# Sequence variants of a minibinder against a cysteine desulfurase

The target was cysteine desulfurase from Lactobacillaceae.

Target sequence: MAYGQKAKLQGDTRTFELSPEIKRYSLRDVGFVESKGGKFTLERSLDPNSPYNQGFKFKMTVTSALDGFKMVTTTANGIKEVNVFKGNNAETHIEQLNYILKDLMDHNIIVEE

Starting binder sequence: SNFVDEEGMDPDEFRGFAERAIADTKAEIRRGLSPQERADERHVVDRLIAKAARDPDHADIARALRRVRRRL

This is the structural model for those sequences.
């Protein structure tokens, strides 16, 4: 998915927008890491009882100018997008996802449309 | 195809992604792919080859992707 002002995760009914109040300080506070190209990336596990390199993950990337973003839920190795709203462990994944999204909203990084 | 979109990746980010995609595709070939799964993998691997080929520093990655592609 290309960078944009809005994003929606596979299987989600909600649309999120990049907050106009977004700041680099807030990105760092939540745990985003700046890449060599200046983009900010967050990766968080959706499986609280699994080793870090196993289970589904949430990934979000923000452009260096803070004017675009994308978000995705993936397999552990980051290669394939997954629908975390379905499957045997969906309740656990949704709970963790919502916790992460609330943290992002509390830090004025995204807003729910 | 369910692969994460590689557009916009930094060169080092893309190298890591492609290396993981190669390993994942090899594992899928070993487990066996249905005709539809194989067609989907071909499409994704072809897209990665095209991106790798645009950067001379990724010639090794492009070659590795082409090797895997020949098994699909």
């Amino acid at each position: 998915m290309a960078y944009g002002q809005k994003a929606k995760l596979q299987g989600d009914t909600r649309t999120f927008e990049l907050s106009p109040e977004i700041k680099r300080y807030s990105l760092r506070d939540v745990g985003f890491v700046e890449s060599k190209g200046g983009k900010f990336t967050l990766e968080r596990s959706l499986d609280p009882n699994s080793p870090y390199n196993q289970g589904f993950k949430f990934k979000m990337t923000v452009t260096s100018a803070l004017d675009g973003f994308k978000m995705v839920t993936t397999t552990a190795n980051g290669i394939k997008e997954v629908n975390v709203f379905k499957g045997n462990n969906a309740e656990t994944h949704i709970e963790q996802l919502n916790y992460i999204l609330k943290d992002l909203m509390d830090h004025n990084i995204i807003v729910e449309e | 195809s369910n692969f994460v979109d590689e557009e916009g990746m930094d060169p080092d980010e893309f190298r890591g992604f492609a290396e993981r995609a190669i390993a994942d595709t090899k594992a899928e070939i070993r487990r066996g792919l249905s005709p539809q799964e194989r067609a989907d993998e071909r499409h994704v691997v072809d897209r990665l080859i095209a991106k790798a080929a645009r950067d001379p520093d990724h010639a090794d990655i492009a070659r590795a992707l082409r090797r895997v592609r020949r098994r699909l």

All structures and outcomes described here were computed, and none was measured in an experiment.

## The binder surface facing target Ile79 and Lys80

Trial 1 introduced D24H into helix 1 of the binder, where Asp24 formed a salt bridge with target Lys80. The modelled interface improved, and the variant became the best design so far. His24 lay against target Ile79, while elsewhere binder Glu13 gained a salt bridge to target Lys70 and binder Glu28 lost its own to target Lys80. Covering the hydrophobic isoleucine with a ring may have been worth more than the lost charge pairs, which often contribute little when exposed to water.

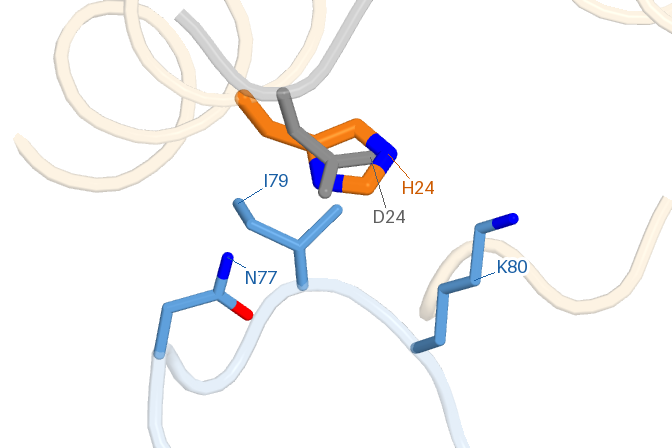
The D24H site, with the old side chain in gray, the new one in orange, and target Asn77, Ile79 and Lys80 in blue. Here and below, any dashes link polar atoms that lie close in one sampled model; the text follows the consensus of the predictions, so the two can differ.

Trial 2 made V4I+D10E in the binder's N-terminal loop. Val4 had touched target Ile79, Lys80 and Glu81 and shared a backbone hydrogen bond with Ile79, and Asp10 had paired with target Lys39. Predicted affinity was essentially unchanged, and the mutations were not retained. Ile4 kept the valine's contacts and also reached target Thr74, while Glu10 kept the salt bridge and added a hydrogen bond to target Ser35. Both substitutions preserved the original chemistry, which probably explains the similar result.

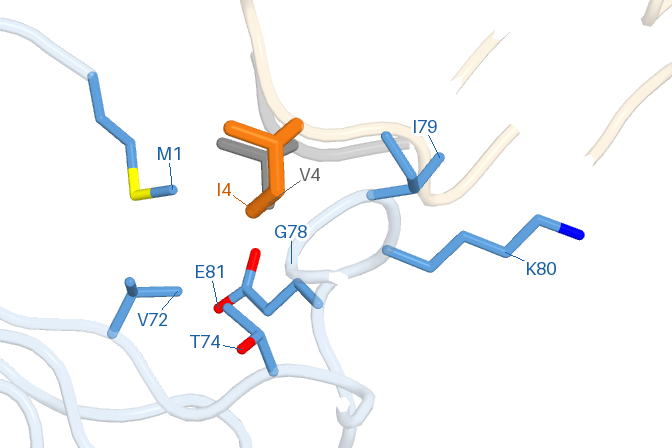
The V4I site, with surrounding target residues including Thr74, Ile79, Lys80 and Glu81.

In trial 3, F17R replaced a helix 1 phenylalanine that rested on target Ile79. The calculation strongly disfavored this variant, and it was dropped. No reliable binding arrangement was obtained, so contacts could not be assigned to Arg17. A charged, flexible side chain was probably a poor substitute for an aromatic ring on this nonpolar spot.

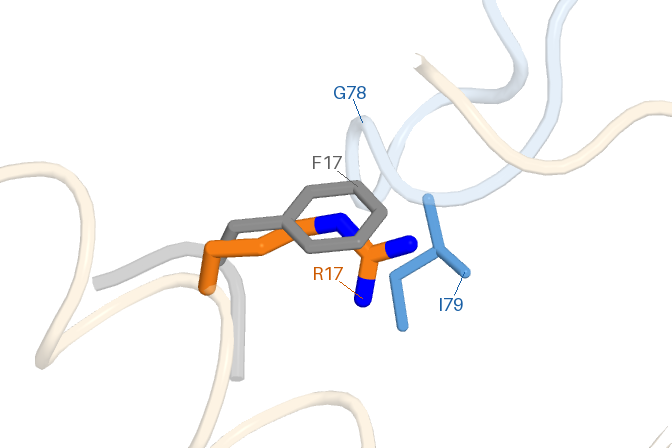
The F17R site beside target Gly78 and Ile79.

Trial 4 combined F3S+V4Y. Binder Phe3 and Val4 both contacted target Ile79 and Lys80, and Val4 also touched target Glu81 and bonded to the Ile79 backbone. The variant came out far behind the best design so far in the prediction. It could not be placed on the target with confidence. Loss of the ring at position 3, crowding at position 4, or both could have been responsible.

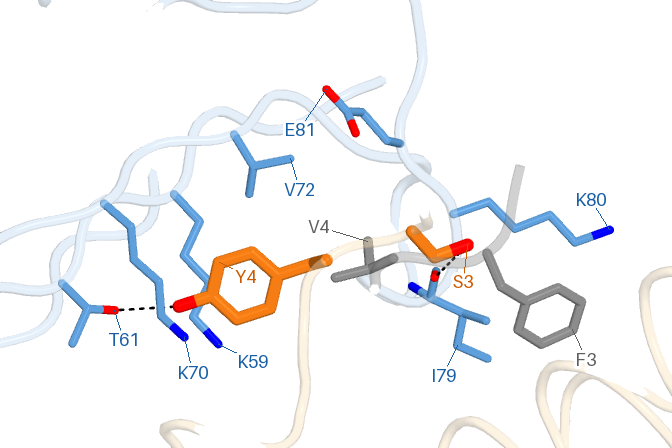
The F3S+V4Y sites, with target residues including Lys59, Val72, Ile79 and Lys80.

## The N-terminal loop and the margins of the interface

Trial 5 tested E6F at a binder loop position that made no persistent contact with the target. The variant was a better predicted binder, and E6F was carried forward with D24H. Phe6 had no persistent target contact either, although binder Asn2 gained a hydrogen bond to the backbone of target Glu81. An effect on the shape of the loop is possible, but the contacts at position 6 do not explain the result.

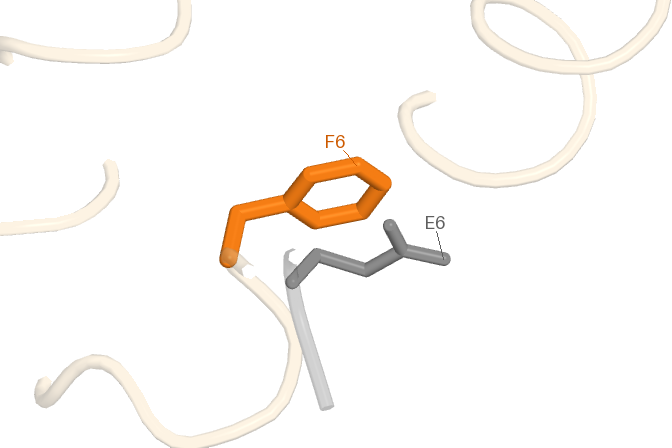
The E6F site, with no target residue near enough to be drawn.

Trial 6 made D12Y in helix 1, where the aspartate only grazed target Lys36. The prediction was about level with the best design so far, so Asp12 stayed. Tyr12 lay against target Lys36 and Gly37, and hydrogen bonds appeared from binder Glu13 to target Tyr3 and from binder His24 to target Asn77. Added contact with this polar target loop apparently offered little net benefit.

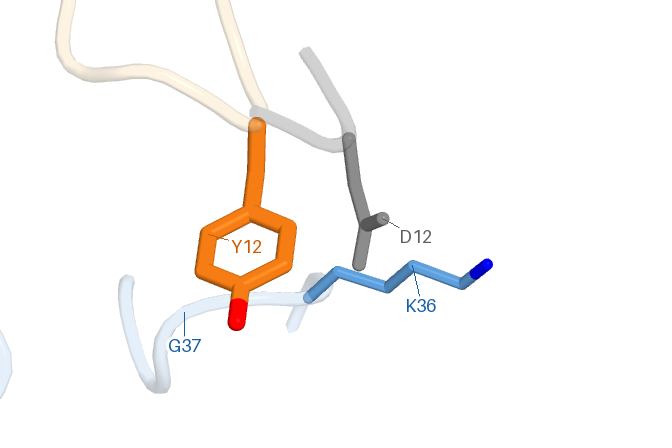
The D12Y site next to target Lys36 and Gly37.

In trial 7, A21W replaced a helix 1 alanine that made only marginal contact with target Ile79. Predicted affinity decreased, and the mutation was discarded. Despite its size, Trp21 also scarcely reached Ile79. Binder Arg20 lost its contact with that residue, and binder Asn2 lost the hydrogen bond gained in trial 5. The bulky ring may have disturbed its neighbors without supplying useful packing of its own.

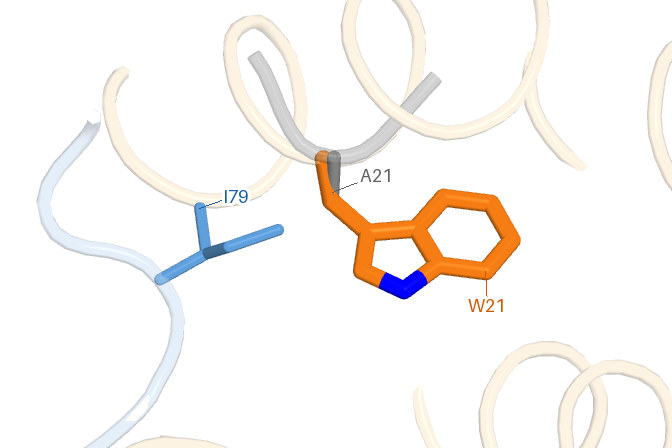
The A21W site and target Ile79.

Trial 8 introduced D5N+A64R. Binder Asp5 touched target Met1 and hydrogen-bonded to its backbone, whereas Ala64 in helix 3 had no lasting target contact. The calculation showed no clear preference, and neither mutation was kept. Asn5 still lay against Met1, now with a hydrogen bond between the backbones, and Arg64 did not engage the target. The negative charge at position 5 seemed dispensable in this setting.

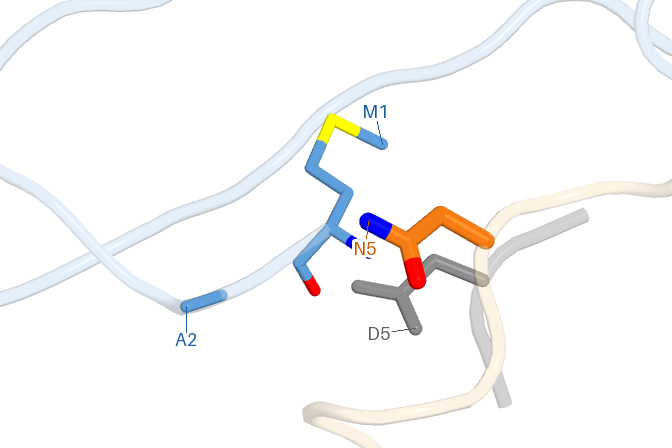
The D5N site with target Met1 and Ala2.

Trial 9 altered the same Met1-contacting aspartate with D5E alone. The modelled interface was of much the same quality, leaving Asp5 in place. Glu5 stayed against target Met1 but lacked the hydrogen bond, which suggests that this bond contributed little.

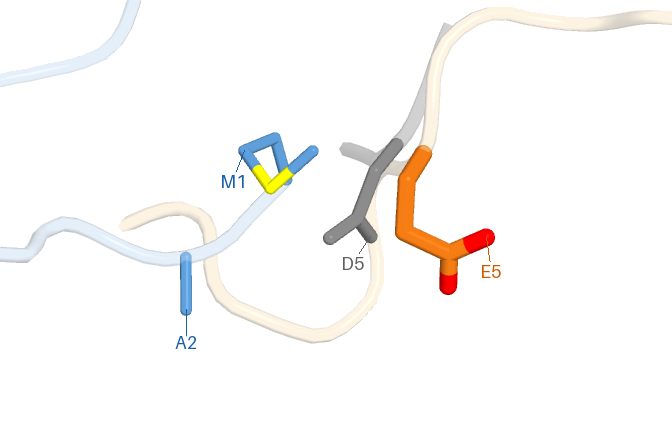
The D5E site with target Met1 and Ala2.

## The loop and helices 2 and 3

Trial 10 made G8D+E41Y, in the binder's loop and helix 2 respectively. Neither original residue had a stable contact with the target in the best design so far. This variant came out ahead in the prediction, and both mutations joined D24H and E6F. Asp8 lay against target Tyr3 and formed a salt bridge with target Lys70, which now also paired with binder Asp5. Tyr41 hydrogen-bonded to target Lys80. An added carboxylate plausibly suited this lysine-rich surface, but the gain could not be assigned to either mutation alone.

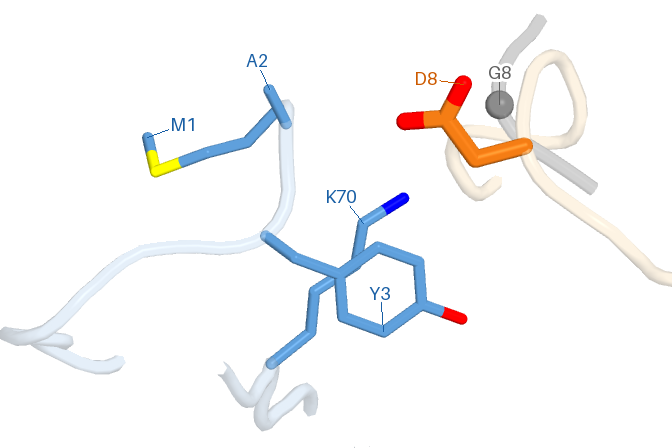
The G8D site among target Met1, Ala2, Tyr3 and Lys70.

Trial 11, A59D+A64R, replaced two helix 3 alanines that lay outside the interface. Predicted affinity hardly moved, and the alanines were retained. Neither new side chain formed a lasting target contact, consistent with these positions being too remote for their charges to matter much.

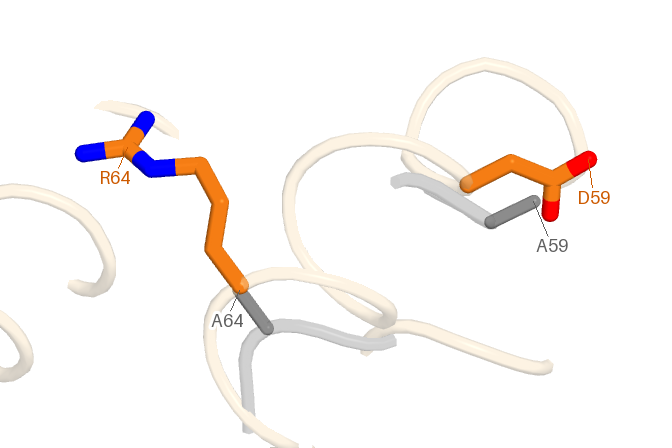
The A59D+A64R sites, with no target residue close enough to be shown.

In trial 12, F3Y added a hydroxyl group to the binder ring that rested against target Ile79 and Lys80. The modelled interface deteriorated, so Phe3 was kept. The new tyrosine touched the same residues, but binder His24 lost its contact with target Ile79, and binder Tyr41 lost its hydrogen bond to target Lys80. Accommodating the polar group may have shifted the side chains gathered around this target loop.

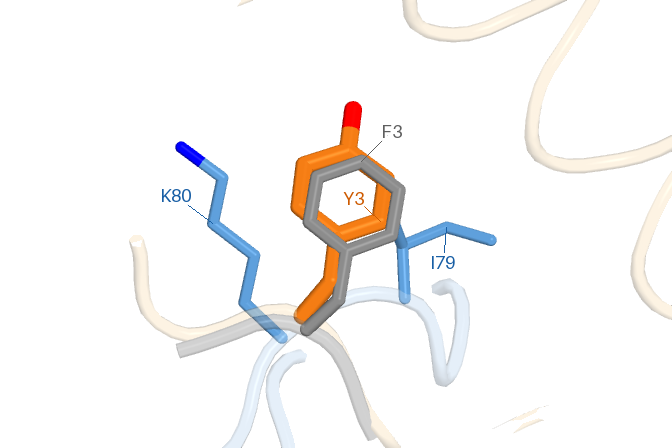
The F3Y site against target Ile79 and Lys80.

Trial 13 applied D8L+Y41Q. Binder Asp8 had contacted target Tyr3 and paired with target Lys70, and binder Tyr41 had bonded to target Lys80. The result was a poorer predicted binder and was not carried forward. Leu8 still touched target Tyr3, and its backbone hydrogen-bonded to target Lys39, but the salt bridge was gone. Gln41 made no persistent contact. The lost polar interactions probably mattered, although the two positions again changed together.

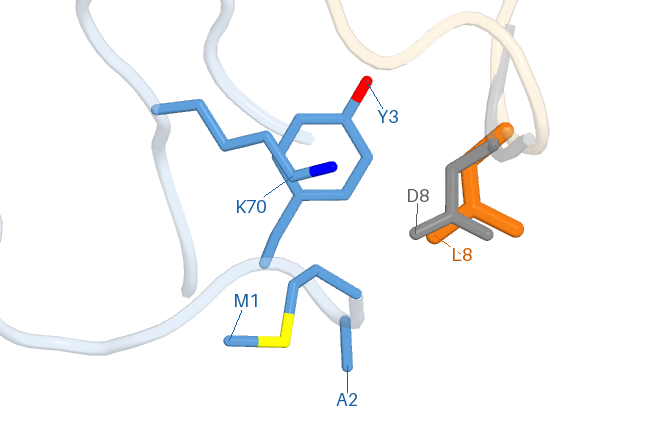
The D8L site among target Met1, Ala2, Tyr3 and Lys70.

## Nonpolar side chains around target Ile79

Trial 14 tested V4R+D10E. Binder Val4 sat against target Thr74, Ile79 and Lys80, while binder Asp10 hydrogen-bonded to target Ser35 and touched target Gly37. Predicted affinity decreased sharply, and the pair was rejected. Arg4 kept the backbone bond to target Ile79, but its side chain lay against target Val72 and Thr74, close to the positive charge of target Lys59. Glu10 touched target Lys39, and binder Asp5 and Asp8 both lost their salt bridges to target Lys70. Since D10E had been tolerated alongside V4I, the arginine's bulk and charge are the likelier cause, though V4R was never tested alone.

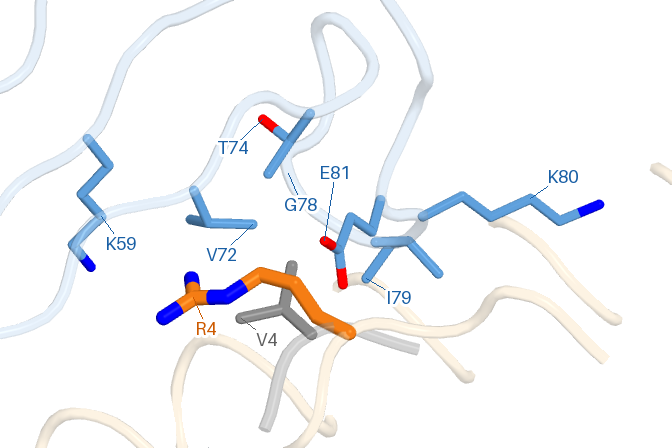
The V4R site, with target residues including Lys59, Val72, Thr74 and Ile79.

Trial 15 made F3M, exchanging the binder ring on target Ile79 and Lys80 for a flexible nonpolar chain. The calculation disfavored the mutation, and it was set aside. Met3 reached Ile79 but no longer Lys80. Together with the other variants at this position, this suggested that both the breadth of the phenyl ring and its lack of a polar group were useful.

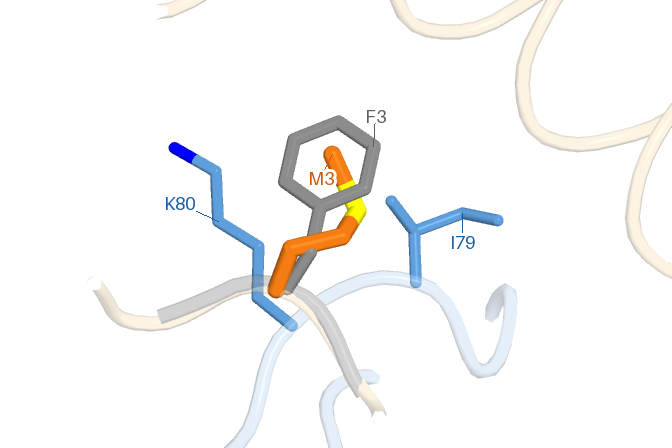
The F3M site against target Ile79 and Lys80.

Trial 16 introduced V44F+A64Q into helices 2 and 3, at positions with no consistent target contact. The variant was favored by the calculation over the best design so far, and both mutations were kept. Phe44 reached target Ile79, while binder Arg20 lost its contact there and Gln64 stayed out of the interface. New hydrogen bonds linked binder Asn2 to target Gln10 and the backbone of binder Asp8 to target Lys39. Fuller enclosure of Ile79 is a plausible explanation, but no variant separated V44F from A64Q.

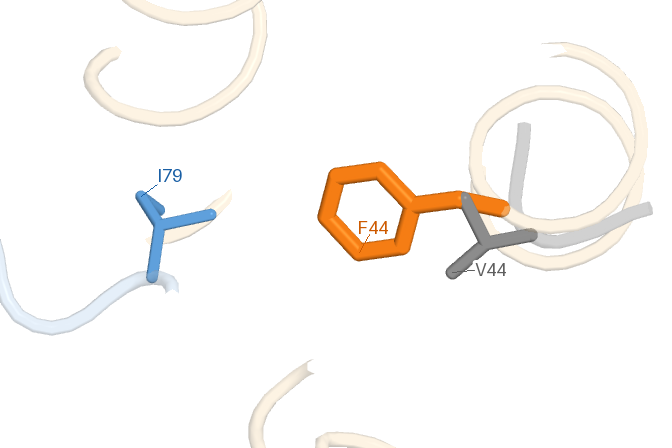
The V44F site and target Ile79.

## The interface as a whole

The best design overall came from trial 16 and carried E6F+G8D+D24H+E41Y+V44F+A64Q. It was a far better predicted binder than the starting design, and its interface was modelled with confidence.

Final binder sequence: SNFVDFEDMDPDEFRGFAERAIAHTKAEIRRGLSPQERADYRHFVDRLIAKAARDPDHADIARQLRRVRRRL

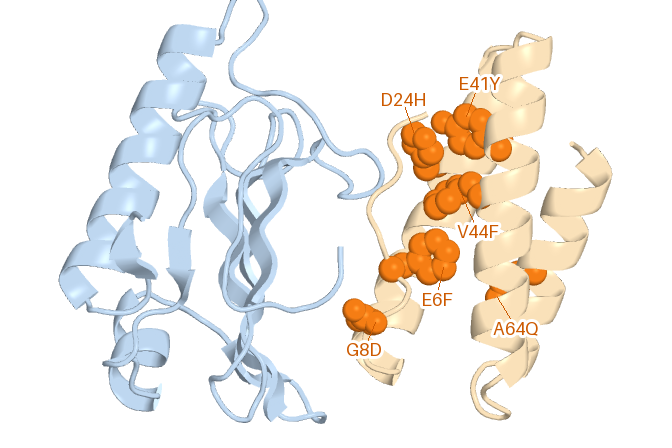
The final complex, with the target in pale blue, the binder in pale orange, and side chains that differ from the start as orange spheres.

The predictions favor a binder that surrounds target Ile79 with nonpolar and aromatic side chains, here Phe3, Val4, Phe17, His24 and Phe44. Position 3 did best as phenylalanine, position 4 as valine or isoleucine, and position 24 as histidine rather than aspartate. Backbone hydrogen bonds from binder Asn2 to target Glu81 and from binder Val4 to target Ile79 aligned the loop along this patch.

Beside the patch, the predictions favor acidic and polar partners. Binder Asp8 paired with target Lys70, Glu13 with target Lys59 and Asp10 with target Ser35, while binder Arg20 and His24 bonded to target Asn77. Tyr41 arrived together with Asp8, but its bond to target Lys80 was not among the final contacts. Phe6 was favored without any persistent target contact.

The calculations argue against arginine at position 17, tryptophan at position 21, and tyrosine or methionine at position 3. Paired mutations also caution against serine at position 3, large or positively charged residues at position 4, and giving up Asp8 and Tyr41 together. The changes tried at positions 5 and 12, and the added charges on helix 3, brought no predicted advantage.